# Minibinder Side Chains Against a CHRD Domain-Containing Protein

The target is a CHRD domain-containing protein from Pseudomonadota, and the sequence shown may be one domain of it.

Target sequence: MDVSISRRAVMAFIGLACAGAMTLAQAAPVSFTVPLTGAQQVPPVQTSGNGTANISYDPDTRVVTWTITFSGLSGDATMAHFHGPAASGKNAPVKVWLSEKGAAVTSPVNGTATLSPADAKEFLAGEMYVNVHTKDHPAGEIRGQVVPPK

Starting minibinder, 68 residues: ESFDDYWDLYIDGKKVIEVEFYVFRDEEGDVEMYIASVIRYEENPEYFKIFYEVYYELKEKYKKDAFQ

The two are predicted to dock like this:
């Protein structure tokens, strides 16, 4: 059995975006909850940890806002992300950092981001999931599929 | 200081795992390396075990070299 690991070449693109317009939305943001459990991990994780992501999405601006609460994790949370595209039962790359990079992650985790059009398409199709990582479960401890209401 | 780092694990010439790491220097000045995503192309427990062995080896190397 031959084992090798190789580092992927990464292309960095620098984009300048200036946005400061106040917009009067014509439609209200859509709010929903995502239960976070170890059973939704791939492969499933046995844990007493659980949580909820409260998500609001504004379809006019593509702004997503979140509050993630959790308790009973095996240890301190290290990171939280949206990942996609993936249905339940599959894993995917990081798309949006929900926690601050390099900072301690404590419940509640609050934040906001503007989704690119491509990311918004995945989000609306139910192809993103929330993943909360810990040191004992580095690939993720609790997970929930993000399925916005119709 | 931090960076994202992307690696592919091959077994017998086939890519079996894609991984994204987040590598950073913590508040105490120590180098940390977190697994940000793992994509498994095969559900083989032996490959995941090998992946973790390789991960811990990379982590030790990065404690010395990540920001050199």

Structures and outcomes alike are computed: a structure prediction model judged each interface, and nothing was measured in the lab.

## Binder strands 1 and 3

The first variant combines W7I on the binder's strand 1 with Y34F and I39Y on its strand 3. It is predicted to bind much worse, so the starting design remains the running best. There, Trp7 packs on the target's Ile5, Ser6 and Arg7, Tyr34 on Thr78 and Met79, and Ile39 on Ala92 and Pro93. The model cannot place the variant reliably, so its new contacts are unreadable. Replacing the large aromatic Trp7 with isoleucine may cost packing, but the three substitutions are not separated.

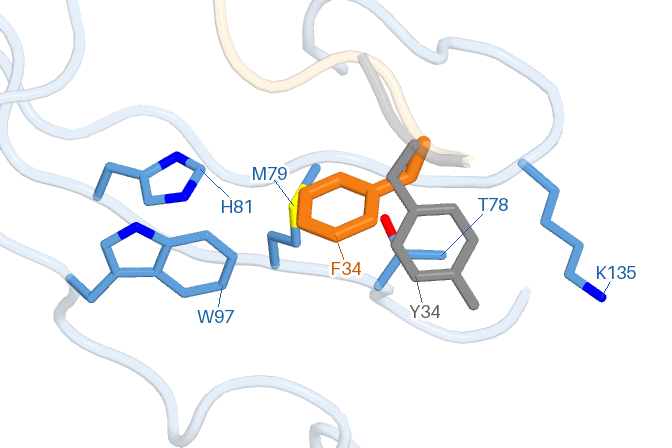
Y34F laid onto the earlier design's pose, old side chain gray and new one orange, with the target's Thr78, Met79, His81, Trp97 and Lys135 in blue. These views use one predicted model apiece and draw its polar contacts as dashes; a bond that most other predictions lack is treated as absent in the text.

The next variant stays on strand 1 with D5S, Y6E and W7Y. The predicted effect is negative, and the running best stands. Asp5 had a salt bridge with the target's Arg7, while Ser5 makes only slight contact there. Glu6 keeps the backbone pairing with Arg8 and adds a salt bridge to it, but no longer packs on Val10. Tyr7 keeps all of Trp7's listed contacts. The lost charge at position 5 may matter, though the trio hides each share.

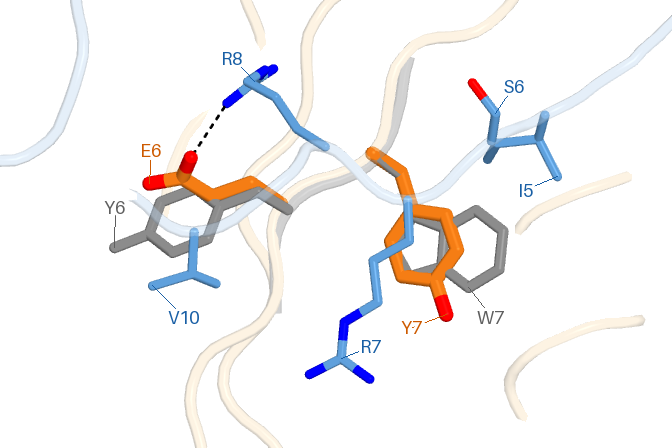
W7Y and Y6E beside the target's Ile5, Ser6, Arg7, Arg8 and Val10.

## Binder strand 2 and its neighbors

F24Y is a single substitution on strand 2, and it is predicted to diminish binding strongly. It is not carried forward. Both Phe24 and Tyr24 pack on the target's Gly102, and the variant even gains a backbone hydrogen bond from the binder's Ala36 to His83. The contacts therefore do not explain the drop. One possibility is that tyrosine's added hydroxyl is poorly accommodated where phenylalanine was purely nonpolar.

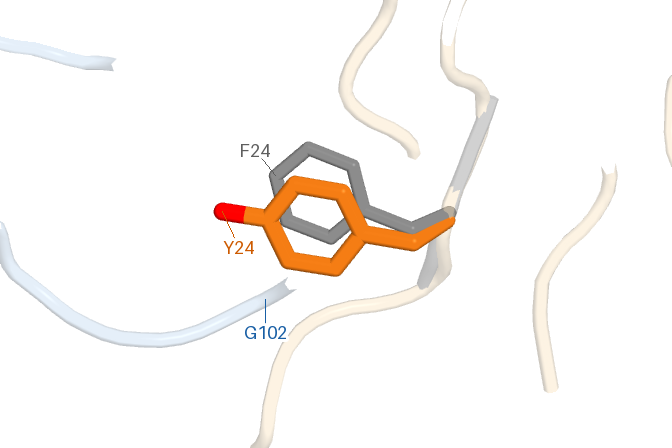
F24Y beside the target's Gly102.

I11M, E18D and S37E change strands 1, 2 and 3 together. By the model, this variant is much less likely to bind, and the running best is unchanged. Ile11 packs on the target's Met1, Ser37 packs on Pro93, and Glu18 lies near Arg8 with little contact. No dependable placement emerges for the replacements. S37E puts a charge beside a nonpolar proline, which may be unfavorable, but the other two changes could contribute.

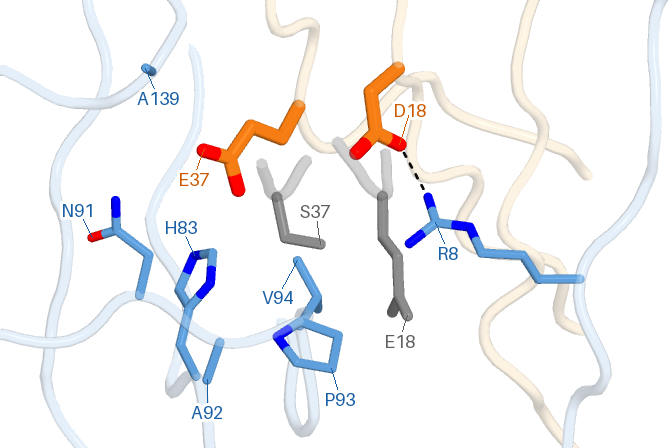
S37E and E18D, with the target's Arg8, His83, Asn91, Ala92, Pro93, Val94 and Ala139.

## Around the target's Pro43 and Trp97

R40F, alone on strand 3, is expected to help, and it becomes part of the running best. Arg40 made only marginal contact with the target's Pro43, whereas Phe40 packs against it. Elsewhere, the binder's Phe48 also comes to pack on Pro43 and Ile39 on Asn91, while the salt bridge from Asp4 to Lys101 disappears. A nonpolar aromatic ring probably suits proline better than a charged side chain does.

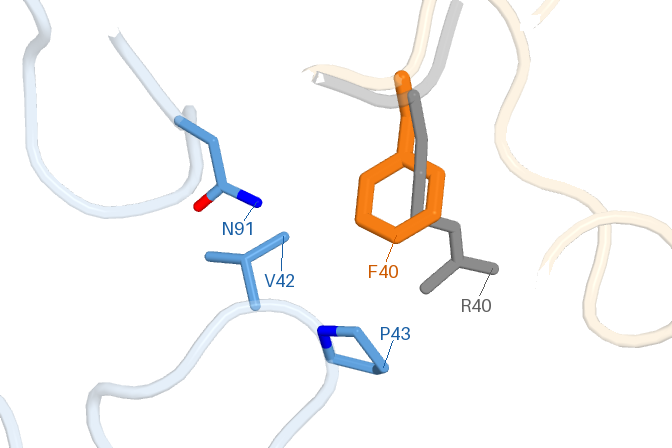
R40F beside the target's Val42, Pro43 and Asn91.

Y22F, a single substitution on strand 2, leaves predicted binding about the same. The running best keeps Tyr22. Either residue packs on the target's Trp97 and Lys101; Phe22 also reaches Gly102, and the Asp4 salt bridge with Lys101 returns. The aromatic ring is common to both versions, so the hydroxyl seems to matter little here.

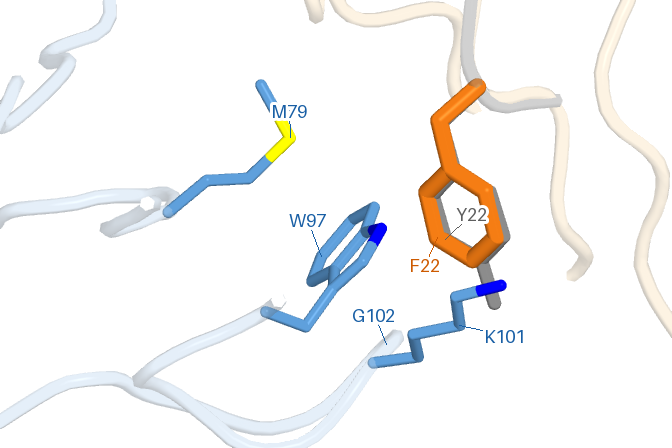
Y22F beside the target's Met79, Trp97, Lys101 and Gly102.

## Binder strand 1 and the loop after it

Y6F, Y10Q and S37I come as one variant, which is predicted to bind much worse and is set aside. Tyr6 pairs backbone to backbone with the target's Arg8 and packs on Arg8 and Val10. Tyr10 pairs the same way with Ser4, and Ser37 sits close to Ala92 and Pro93 with little real contact. The model gives no trustworthy position for the new side chains. Swapping aromatic Tyr10 for polar glutamine could be harmful, but nothing here isolates it.

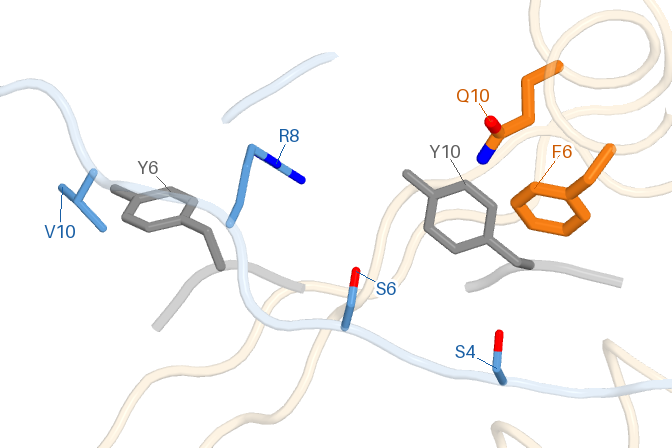
Y6F and Y10Q laid onto the earlier design's pose, with the target's Ser4, Ser6, Arg8 and Val10.

Y10F tests position 10 by itself, and the predicted effect is neutral. Tyr10 therefore stays in the running best. The backbone pairing with the target's Ser4 survives, and Phe10 adds packing on Ser6. Since that pairing does not use the side chain, losing the hydroxyl plausibly costs little.

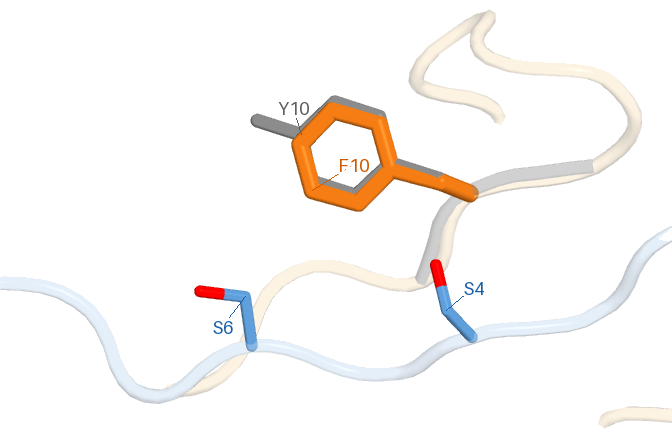
Y10F beside the target's Ser4 and Ser6.

D12E in the loop, S37K on strand 3 and I50M on helix 1 are expected to hurt binding badly as a set. The running best does not change. Asp12 packs on the target's Met1, pairs with Asp2 through its backbone, and uses its side chain to hydrogen-bond to Asp2's backbone. Ile50 packs on Met1 and Val3. The replacements have no pose worth interpreting. Glutamate keeps the charge but is longer, so it may not fit as Asp12 does; the other substitutions are equally open to suspicion.

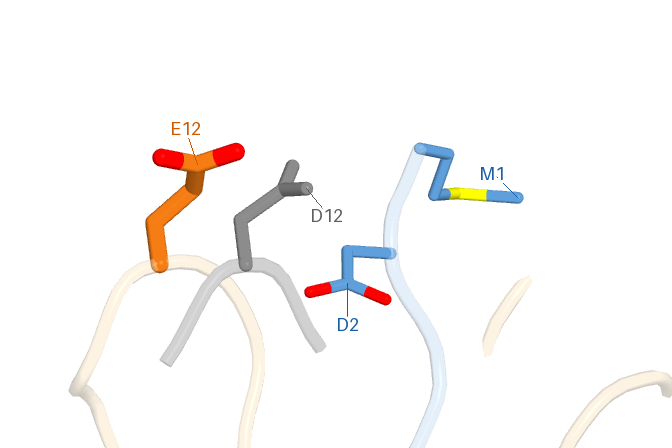
D12E laid onto the earlier design's pose, with the target's Met1 and Asp2.

F24V, S37E and F40L alter strands 2 and 3 at once. This variant is predicted to be a far weaker binder, and none of it is kept. Phe24 packs on the target's Gly102 and Phe40 on Pro43, while Ser37 barely meets its neighbors. The modelled position of the variant is too uncertain to compare contacts. Two aromatic rings are lost and a negative charge arrives, any of which might contribute.

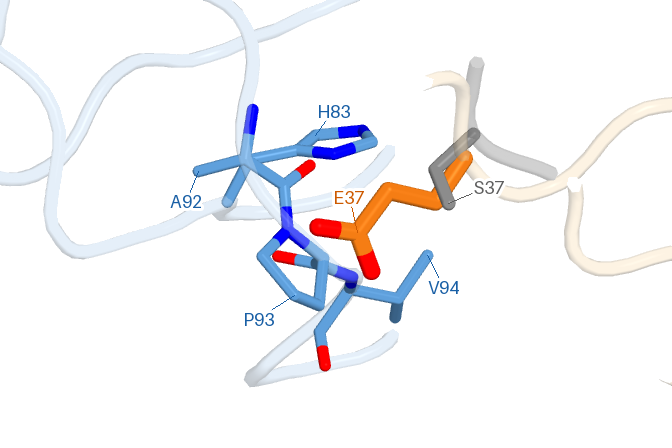
S37E laid onto the earlier design's pose, with the target's His83, Ala92, Pro93 and Val94.

## Binder strand 3 at Pro138, and the C-terminal tail

Y10F returns, now with I35L on strand 3 and D65G near the binder's C-terminus. Together they are predicted to boost binding, and all three join the running best. Phe10 keeps its backbone pairing with the target's Ser4. Leu35 keeps Ile35's packing on Pro138 and Ala139 and its backbone hydrogen bond to His133. Position 65 has no steady target contact before or after.

Elsewhere the picture is mixed. Tyr55 gains packing on Pro138 and Phe67 a backbone hydrogen bond to Arg7, while Glu18 loses Arg8, Phe40 loses Pro43 and Tyr52 loses Pro138. Because Y10F alone was neutral, the gain may depend on I35L, D65G or the combination; the contacts do not say which.

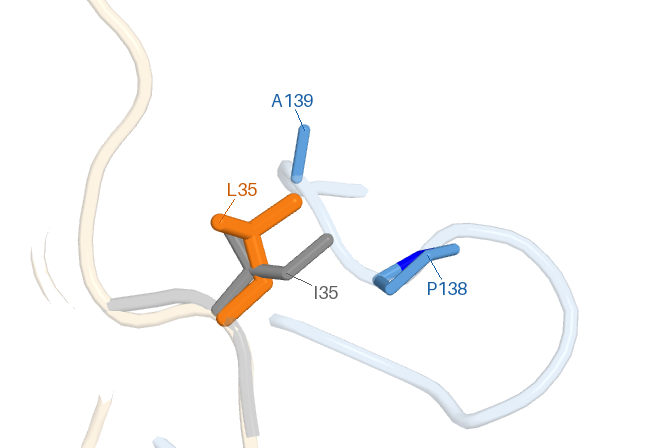
I35L beside the target's Pro138 and Ala139.

Y34F, I50V and F67Y touch strand 3, helix 1 and the tail. The model rates this variant much less likely to bind, so the running best holds. Phe34 still packs on the target's Thr78 and Met79. Val50 keeps Val3 but loses Met1, and Tyr67 loses both the packing on Arg7 and the backbone hydrogen bond to it. Valine is smaller than isoleucine, which may explain the lost Met1 contact, but the overall drop cannot be assigned to one change.

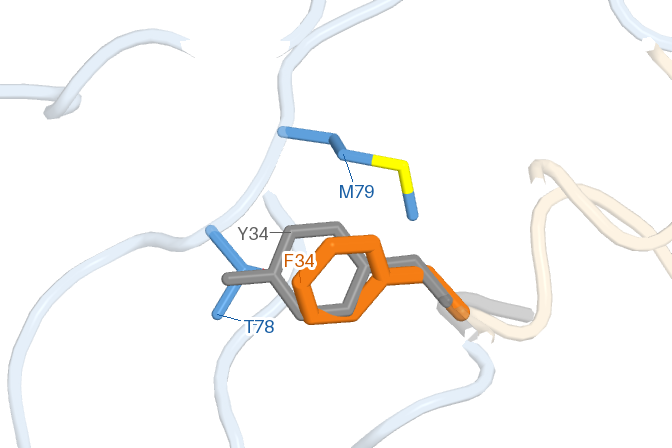
Y34F beside the target's Thr78 and Met79.

## Binder strands 2 and 3 across Trp97, Thr78 and Pro138

Y22W, Y34L and L35W form the next variant, whose predicted effect is strongly negative. The running best retains Tyr22 on the target's Trp97 and Lys101, Tyr34 on Thr78 and Met79, and Leu35 on Pro138 and Ala139. How the new residues would sit remains unclear. Tryptophan is much bulkier than leucine, so crowding at position 35 is one plausible cause among several.

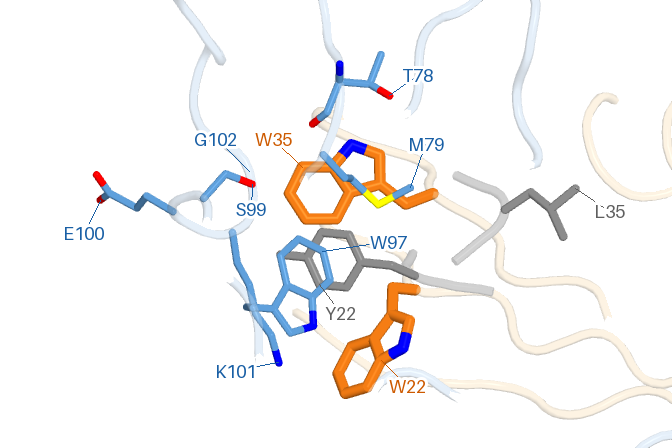
L35W and Y22W laid onto the earlier design's pose, with the target's Thr78, Met79, Trp97, Ser99, Glu100, Lys101 and Gly102.

Y22Q, L35Y and A36P are also predicted to bind much worse together, and they are dropped. Ala36 has only light contact with the target, near Met79, His81, His83, Val94 and His133. The model offers no reliable arrangement for the variant. Glutamine removes the aromatic ring that Y22F had preserved, which may weaken packing on Trp97, though L35Y and A36P cloud the comparison.

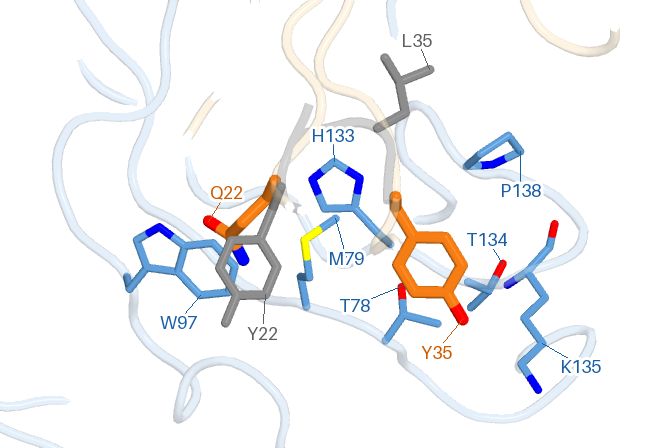
L35Y and Y22Q laid onto the earlier design's pose, with the target's Thr78, Met79, Trp97, His133, Thr134, Lys135 and Pro138.

F10Y, F24Y and L35D are expected to hurt binding severely, leaving the running best as it was. F10Y merely restores the starting residue, and F24Y was strongly negative by itself in an earlier background. L35D replaces a nonpolar side chain that packs on the target's Pro138 and Ala139 with a charged one, a likely further penalty. No settled pose is available to confirm it.

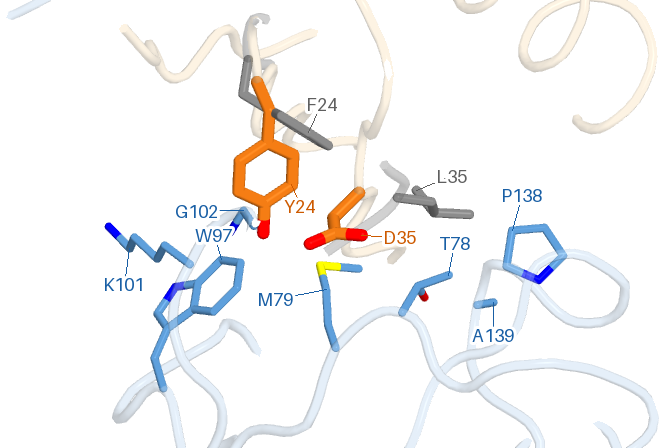
L35D and F24Y laid onto the earlier design's pose, with the target's Thr78, Met79, Trp97, Lys101, Gly102, Pro138 and Ala139.

Y34I and L35H on strand 3 join E46Q on helix 1. Predicted binding falls sharply, and the running best is retained. Its Glu46 packs on the target's Met1, beyond the strand 3 contacts already described. The substituted side chains cannot be located with confidence. Y34I removes an aromatic ring and L35H adds polarity beside Pro138; either might hurt, as might E46Q.

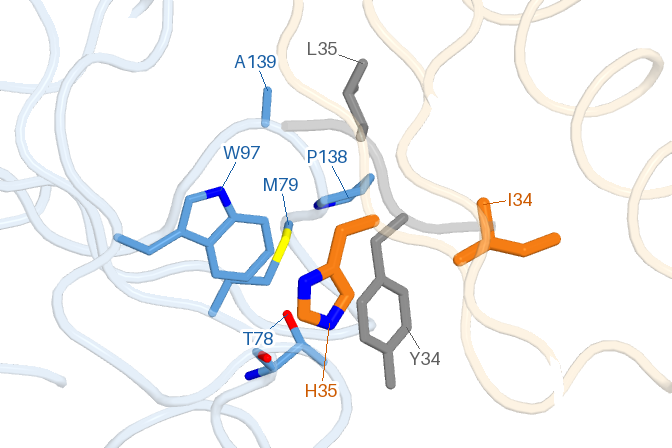
L35H and Y34I laid onto the earlier design's pose, with the target's Thr78, Met79, Trp97, Pro138 and Ala139.

## The whole interface

The overall best carries R40F, Y10F, I35L and D65G, and is predicted to bind far better than the starting design.

Final minibinder: ESFDDYWDLFIDGKKVIEVEFYVFRDEEGDVEMYLASVIFYEENPEYFKIFYEVYYELKEKYKKGAFQ

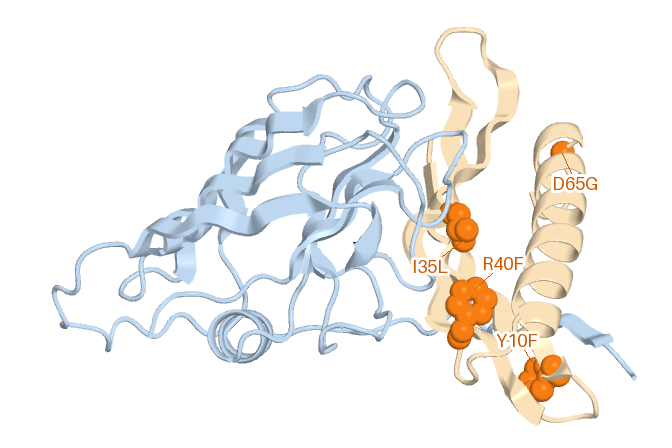
The whole final complex, target pale blue and binder pale orange, with side chains that differ from the start as orange spheres.

## What this target wants from a binder

The predictions favor a strand 1 that pairs along the target's Ser4, Ser6 and Arg8, with acidic Asp5 and Asp8 facing Arg7 and Arg8. Position 10 tolerates tyrosine or phenylalanine. Trp7, Ile11, Asp12 and Ile50 are best kept, though their replacements were tested only in groups.

Position 24 calls for phenylalanine: tyrosine alone is strongly negative. Position 22 accepts either tyrosine or phenylalanine against Trp97 and Lys101, while tryptophan and glutamine appear only in losing groups. Tyrosine is the safer choice at 34, since phenylalanine, leucine and isoleucine all arrived in losing groups.

At 35, isoleucine or leucine suits Pro138 and Ala139; bulky aromatic, polar or charged replacements are best avoided, with the same doubt about grouping. Ser37 is also best left alone. Phenylalanine at 40 is favored over arginine, although in the final model Phe48, not Phe40, packs on Pro43.